An arginine stood in the middle of this site, projecting from a target helix with binder side chains gathered around it. The target was a phage integrase family protein from Rhodospirillales, possibly a single domain of it.

Its sequence was: MSRLRERMIEDMTLAGMAPESQRAYLRSVRQLAAYYRRSPDHLGEDDVRTYLVGLVDKGVARGTFKTALFGIKFFFTRTLDVDWDLFKKDDFGFRNRSGCRMPFPMSTSAVCWAA

The starting design, an 84-residue minibinder, was: MTKEQVKRLILRLAENPANAYLALGVLMEADLGTAEYWELSNELNAYLDEQGVDFDEDIPSEEEWERADREKEEVKREVLEEDQ

Structure prediction before any mutation:
Amino acid sequence: MSRLRERMIEDMTLAGMAPESQRAYLRSVRQLAAYYRRSPDHLGEDDVRTYLVGLVDKGVARGTFKTALFGIKFFFTRTLDVDWDLFKKDDFGFRNRSGCRMPFPMSTSAVCWAA
Amino acid sequence: MTKEQVKRLILRLAENPANAYLALGVLMEADLGTAEYWELSNELNAYLDEQGVDFDEDIPSEEEWERADREKEEVKREVLEEDQ
Repeated sequence: MSRLRERMIEDMTLAGMAPESQRAYLRSVRQLAAYYRRSPDHLGEDDVRTYLVGLVDKGVARGTFKTALFGIKFFFTRTLDVDWDLFKKDDFGFRNRSGCRMPFPMSTSAVCWAA
Repeated sequence: MTKEQVKRLILRLAENPANAYLALGVLMEADLGTAEYWELSNELNAYLDEQGVDFDEDIPSEEEWERADREKEEVKREVLEEDQ
């Protein structure tokens, strides 16, 4: 019987993560599973890439995106032992570079998360 | 749907723990403001954390999802009709 949540908790505990950070990571993986309506261990690299790009397109706050990315990355790399190129590049254009990530037009992704 | 109607839909679906993943899906697709999203997200996720919702054991089957989508449309209709 698979117990992915329990395995992830064990891995996060061994990594020294505080309980609040563990909850945030678990929530990120649960939301990924809800989006695809499947257990996240059945998802491939393209599925996860599409999800993360979708968060960017919705205009989620940078901190919200980083939490989702880090939680999902932790799950796939530490708990599932996956080795995807997606996770070897932690910079999805969210580096602190002046002017590089300005939305054109301002009316796009923010509509998905803000009224 | 208005933001208030979407919140009512999500909370009403979440009244049944079997709809945990459905309620999350509706929240993620919703066109809510940032403050409303975070308030509802925190409330819903705290409830799911308390229930110990697992990623694999608690994922509905394809048939259960079809039933859940029909329930979602029914509740959505009810919420819209309440404001008529």

All the structures and binding effects here were computed by a model, and none was measured at the bench.

That arginine was the target's R30. Binder helices 2 and 3 lay around it, and the following loop set F55 into a largely hydrophobic pocket. A script chose each round's swaps and applied them to the best design so far, the parent.

Round one changed K to I at position 3, L to Q at 48 and D to Q at 69. K3 had no regular partner, L48 rested on target R30, and D69 in helix 4 formed a salt bridge with target R37. The swaps were predicted to make the binder bind about as before, and the parent stayed. Q48 still reached R30, while the bridge vanished. The pose shifted, and new hydrogen bonds to target Q31 and S39 may have compensated.

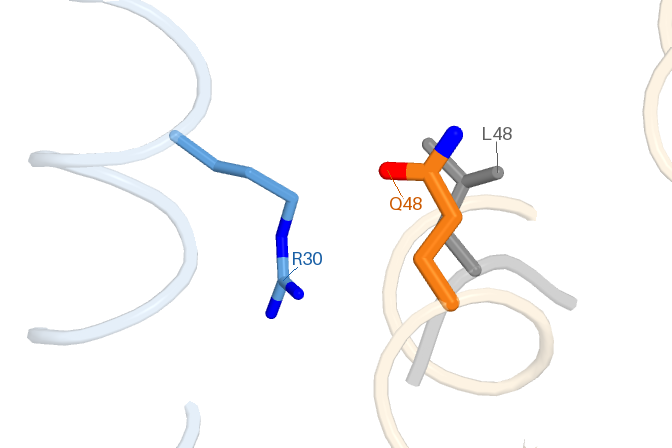
L to Q at position 48 is shown beside target R30, with the old side chain gray, the new one orange and the target blue. These views use one predicted model apiece and draw its polar contacts as dashes; only those that persist from model to model count as bonds in the text.

Round two changed L to T at position 24, L to W at 32 and D to Y at 69. L24 in helix 2 lay against target R30 and A34, L32 had no lasting contact, and D69 paired with target R37. Predicted binding afterward was weaker. The model could not place the binder reliably, perhaps because threonine covered less of the target helix.

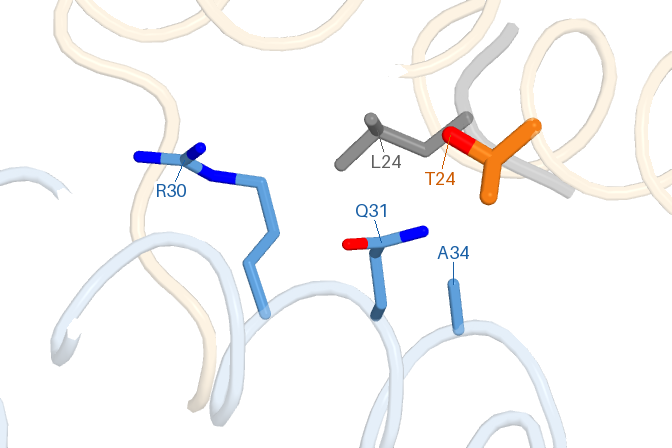
L to T at position 24, with target R30, Q31 and A34.

Round three changed L to H at position 24, over target R30 and A34, and D to N at 56, where the loop aspartate hydrogen-bonded to target S2 and touched L4. Per the model, the pair probably lowered affinity sharply. No dependable complex emerged, so either a polar ring at 24 or the lost charge at 56 could have been responsible.

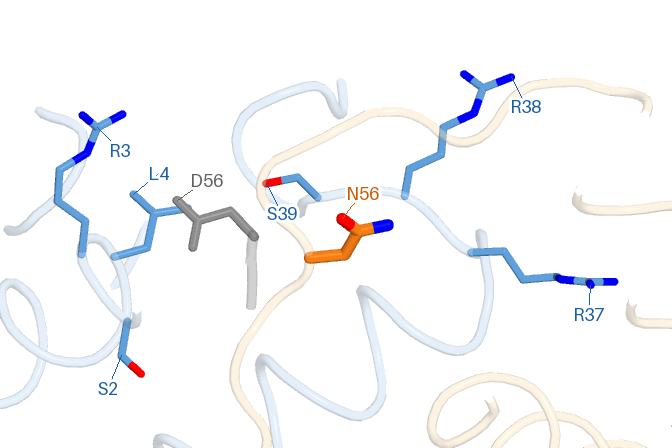
D to N at position 56, with target S2, R3, L4 and R37 to S39.

Round four changed G to E at position 52, E to R at 57 and I to F at 59, all in the loop. G52 had no regular partner, E57 formed a salt bridge with target R3, and I59 touched target R38. What this variant did to predicted binding was improve it, and it became the parent. F59 spread across target A33, R37, R38 and S39, and E52 met target R5. The broader packing plausibly outweighed having R57 near the like charge of R3.

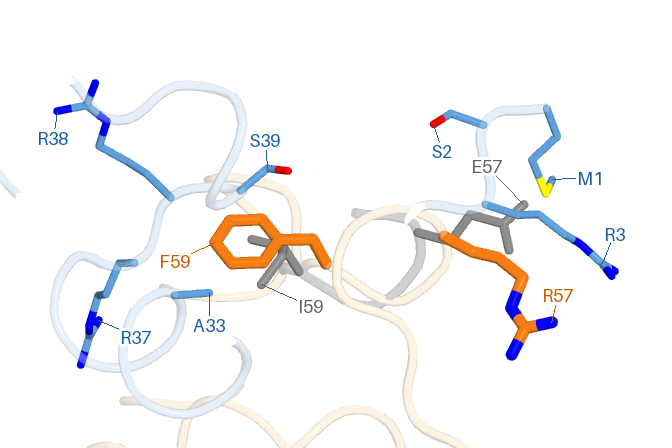
I to F at position 59 and E to R at 57, with target R3, A33 and R37 to S39.

Round five changed D to Y at position 49 and F to Q at 55. D49 bridged target R27 and R30, and F55 filled the pocket lined by target L4, R5, M8, L26, V29, R30, P40 and F75. The swaps were predicted to make the binder bind far worse. Its placement became uncertain, likely because an amide replaced a buried ring poorly and tyrosine offered the arginines no charge.

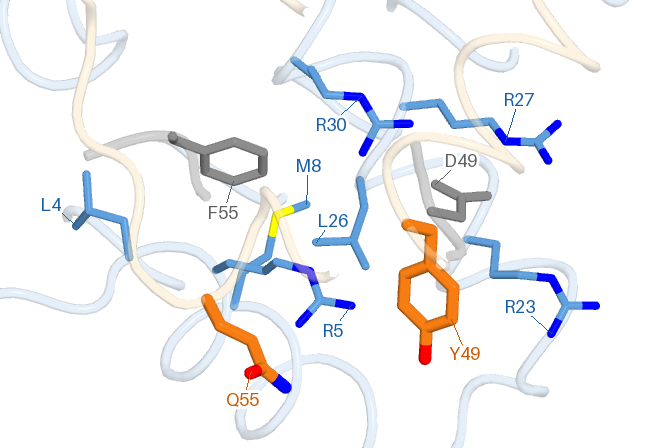
F to Q at position 55 and D to Y at 49, overlaid on the parent's pose, with target L4, M8, L26, R27 and R30.

Round six changed L to D at position 22, T to R at 34 and N to S at 45. L22 and T34 only grazed target R37 and G59 respectively, while N45 leaned on target R27 and hydrogen-bonded to R30. Computed binding afterward was much weaker. There was no trustworthy pose to inspect, though serine may have been too short to reach R30.

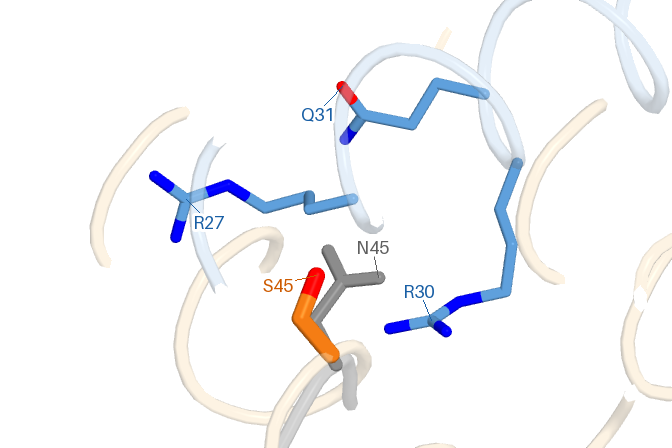
N to S at position 45, with target R27, R30 and Q31.

Round seven changed L to N at position 48, against target R30, and F to A at 59, against target A33 and R37 to S39. Per the model, this probably lowered affinity greatly, and no clear binding mode remained. Since a polar residue at 48 had been tolerated in round one, the missing ring was the likelier cause.

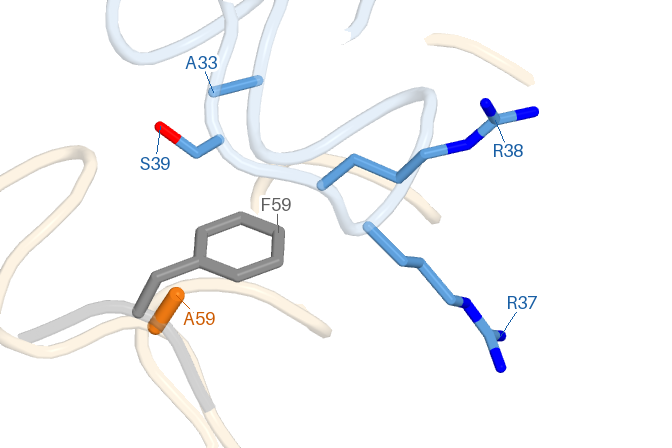
F to A at position 59, with target A33 and R37 to S39.

Round eight changed Y to D at position 21, which lay on target R30 and A34, and F to W at 59, on the patch around target R38. What the variant did to predicted binding was reduce it. W59 kept the patch and added A34, but D21 hardly reached the target, and binder E52 left target R5. Losing the tyrosine's surface may have cost more than tryptophan could return.

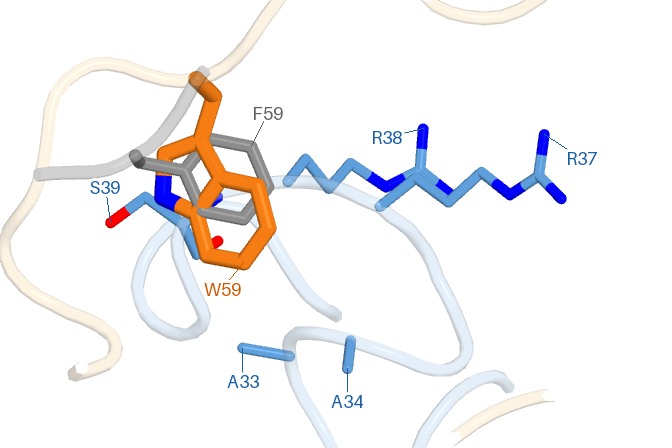
F to W at position 59, with target A33, A34 and R37 to S39.

Round nine changed G to S at position 33 and V to L at 53, both in loops. G33 had no stable contact, and V53 just brushed target R5. The swaps were predicted to make the binder bind better, and both were carried forward. Their contacts were essentially unchanged and did not explain the gain.

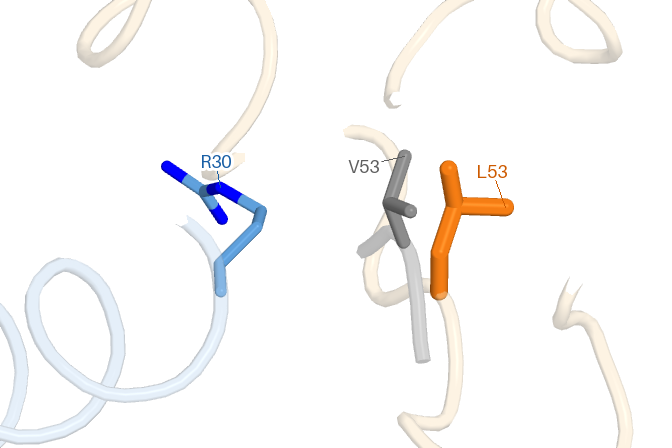
V to L at position 53, with target R30.

Round ten changed D to Y at position 49, the partner of target R27 and R30, and F to Y at 59, on the target's R38 patch. Modelled binding afterward was far weaker. Y59 kept its packing and added hydrogen bonds to the target backbone, while Y49 lay on target R23 and L26 with both salt bridges gone. That pointed to the lost charge, although the swap was not tested alone.

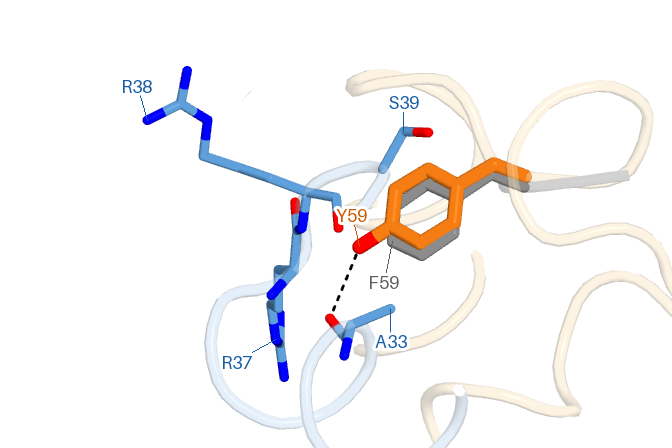
F to Y at position 59, with target A33 and R37 to S39.

Round eleven changed L to A at position 44, N to E at 45 and F to I at 59. L44 had no regular target partner, N45 touched target R27 and hydrogen-bonded to R30 and Q31, and F59 covered its patch. Per the model, affinity probably fell steeply. E45 gained a salt bridge to R30 but lost the bond to Q31, and I59 reached only target R38. Thinner packing was one likely cause, and alanine may also have loosened the binder's fold.

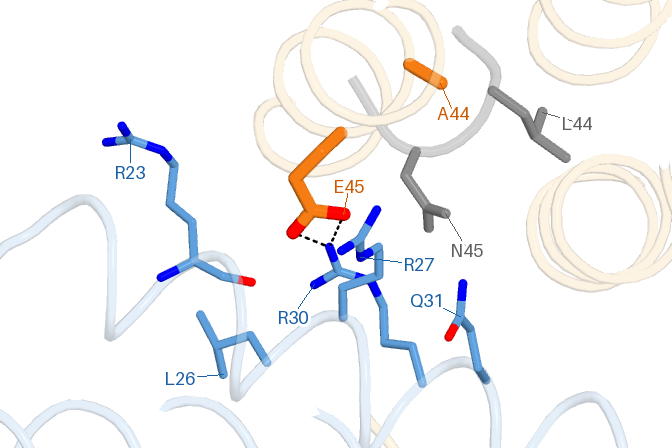
N to E at position 45 and L to A at 44, with target R27, R30 and Q31.

Round twelve changed L to Q at position 24, on target R30 and A34, and D to A at 49, which bridged target R27 and R30. What this variant did to expected binding was reduce it severely. The model settled on no convincing arrangement, plausibly because R30 lost a nonpolar neighbour and a countercharge at once.

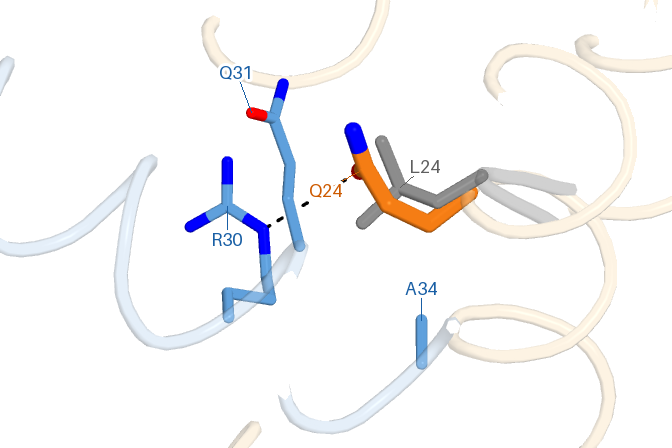
L to Q at position 24, with target R30, Q31 and A34.

Round thirteen changed W to N at position 38 and L to F at 53. W38 in helix 3 rested on target V60 and T64, and L53 skimmed target R5. The swaps were predicted to make the binder bind worse. N38 held no lasting contact and F53 still only skimmed R5, suggesting that the tryptophan's packing had been useful.

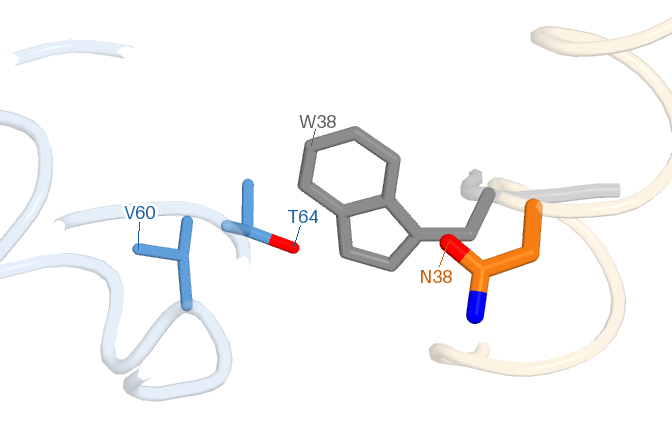
W to N at position 38, with target V60 and T64.

Round fourteen changed M to K at position 28, E to Y at 52 and F to L at 59. M28 touched target Q31 and Y35, E52 touched target R5, and F59 covered its patch. Predicted binding afterward was much weaker. Y52 stayed on R5, but K28 lost Q31, L59 lost target S39, and binder F55 lost its backbone hydrogen bond to S39. Several small losses may have added up.

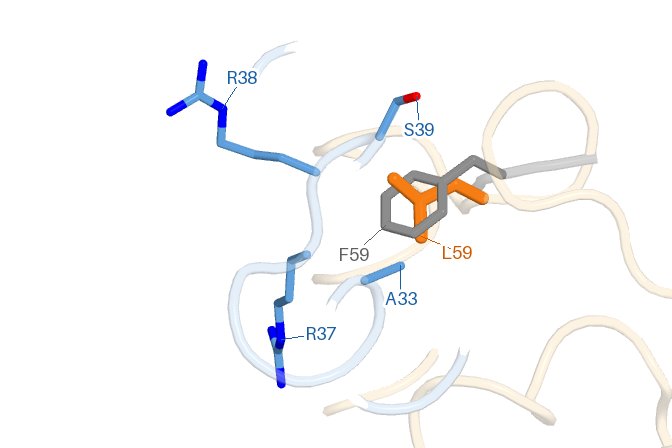
F to L at position 59, with target A33 and R37 to S39.

Round fifteen changed Y to V at position 21, against target R30, A33 and A34, and W to E at 65, against target R37. Per the model, this probably lowered affinity a great deal, leaving the pose unresolved. Glutamate could in principle pair with arginine, but that apparently did not make up for removing two aromatic surfaces.

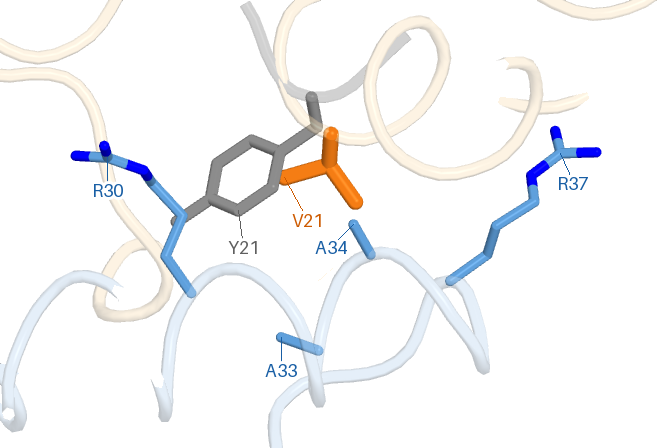
Y to V at position 21, with target R30, A33, A34 and R37.

Round sixteen changed S to D at position 41, L to F at 48 and E to L at 71. In this parent, S41 and L48 made only glancing contact with target Q31 and R30 respectively, and E71 had no regular partner. What the variant did to predicted binding was improve it, so it became the parent. Binder D41 formed a salt bridge with target R27 and a hydrogen bond to Q31, and F48 pressed on R30. Binder D49 gave up R27, so the gain may have come from each arginine having its own acid.

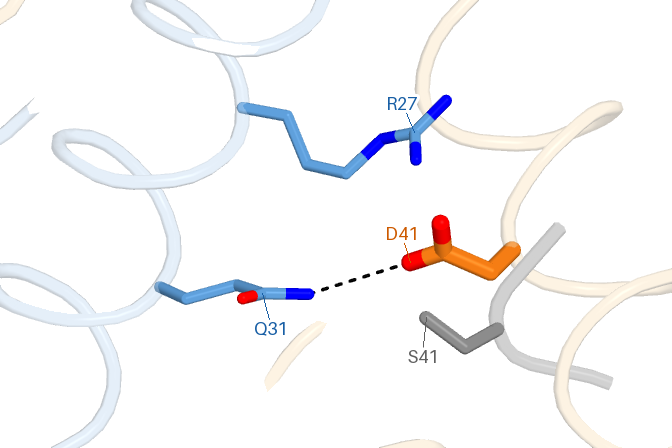
S to D at position 41, with target R27 and Q31.

Round seventeen changed L to Y at position 24, M to N at 28 and D to Q at 41. L24 covered target R30, Q31 and A34, M28 touched Q31 and Y35, and binder D41 held R27 and Q31. The swaps were predicted to make the binder bind far worse. Y24 added a hydrogen bond to R30, but N28 and Q41 scarcely met the target. The pose shifted, and binder Y37 and N45 lost hydrogen bonds, so the polar network seemed to have come apart.

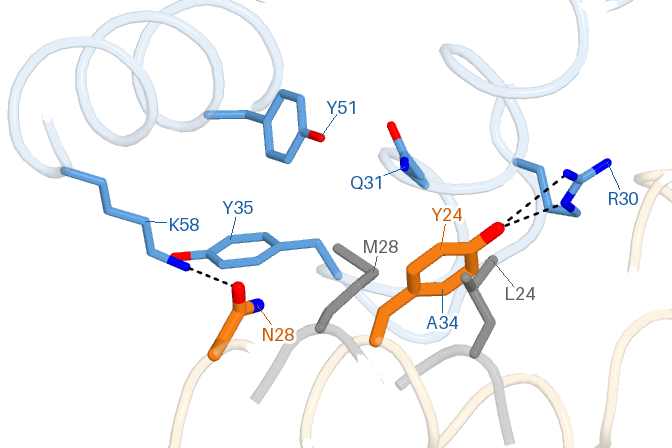
L to Y at position 24 and M to N at 28, with target R30, Q31, A34, Y35, Y51 and K58.

Round eighteen changed Y to V at position 37, which hydrogen-bonded to target Q31, and D to N at 69, which paired with target R37. Computed binding afterward was far weaker. Both interactions disappeared. Because round one had shed the same salt bridge without apparent cost, the tyrosine was the stronger suspect.

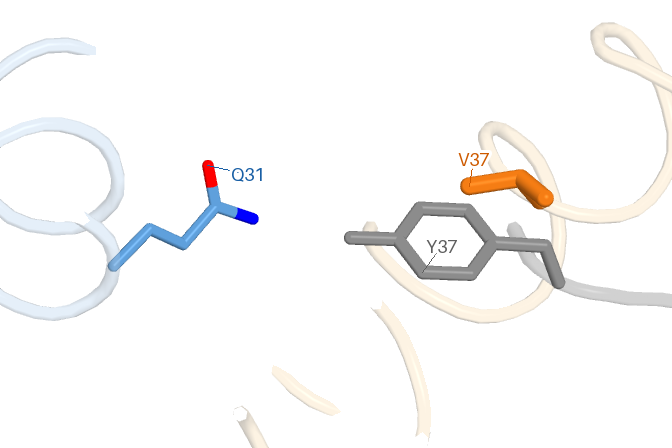
Y to V at position 37, with target Q31.

Round nineteen changed L to I at position 24, on target R30, Q31 and A34, and F to L at 48, also on R30. Per the model, this probably boosted affinity, and both swaps were kept. Each position retained its partners, while binder Y21, D49 and D54 picked up target A34, R23 and R5 respectively, and binder K72 no longer sat near the like charge of target R37. A subtly better fit was the plausible reason.

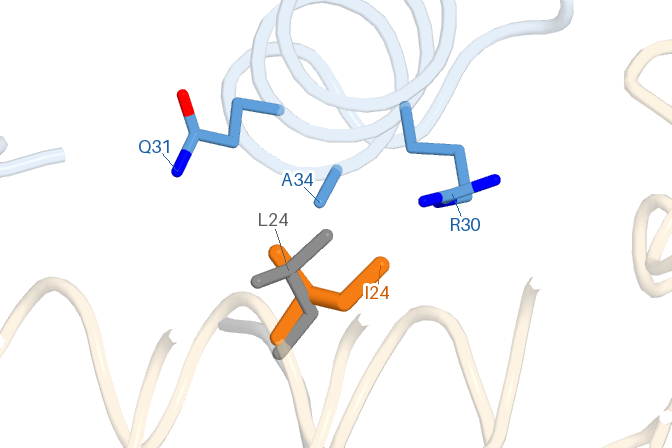
L to I at position 24, with target R30, Q31 and A34.

That design was the best overall, predicted to bind far better than the start, with a confidently modelled interface. It carried the new residues I24, S33, D41, E52, L53, R57, F59 and L71.

Its sequence was: MTKEQVKRLILRLAENPANAYLAIGVLMEADLSTAEYWELDNELNAYLDEQELDFDRDFPSEEEWERADRLKEEVKREVLEEDQ

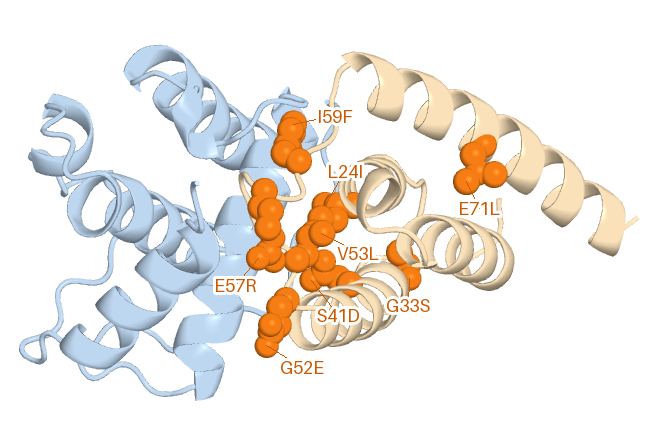
The whole final complex is shown with the target pale blue, the binder pale orange and the side chains that differ from the start as orange spheres.

So what did this target want? The predictions favored a binder that gave the target's arginines both a countercharge and a surface to lie on. That meant acids at binder positions 41 and 49 for target R27 and R30, with binder N45 and Y37 hydrogen-bonding to R30 and Q31. They favored a branched hydrophobic residue at 24, methionine at 28, and aromatic rings at 21, 38 and 65. In the loop, they favored phenylalanine at 55 for the pocket and at 59 for the patch around target R38, with aspartate at 56 beside target S2. Positions 48 and 69 appeared more forgiving.

The predictions argued against polar or bulky residues at 24, neutralizing 41 or 49, and trading interface rings for small or polar side chains. Since every round combined swaps, each preference remained an inference, but repeatedly a new hydrogen bond or salt bridge failed to rescue predicted binding when established contacts were lost alongside it.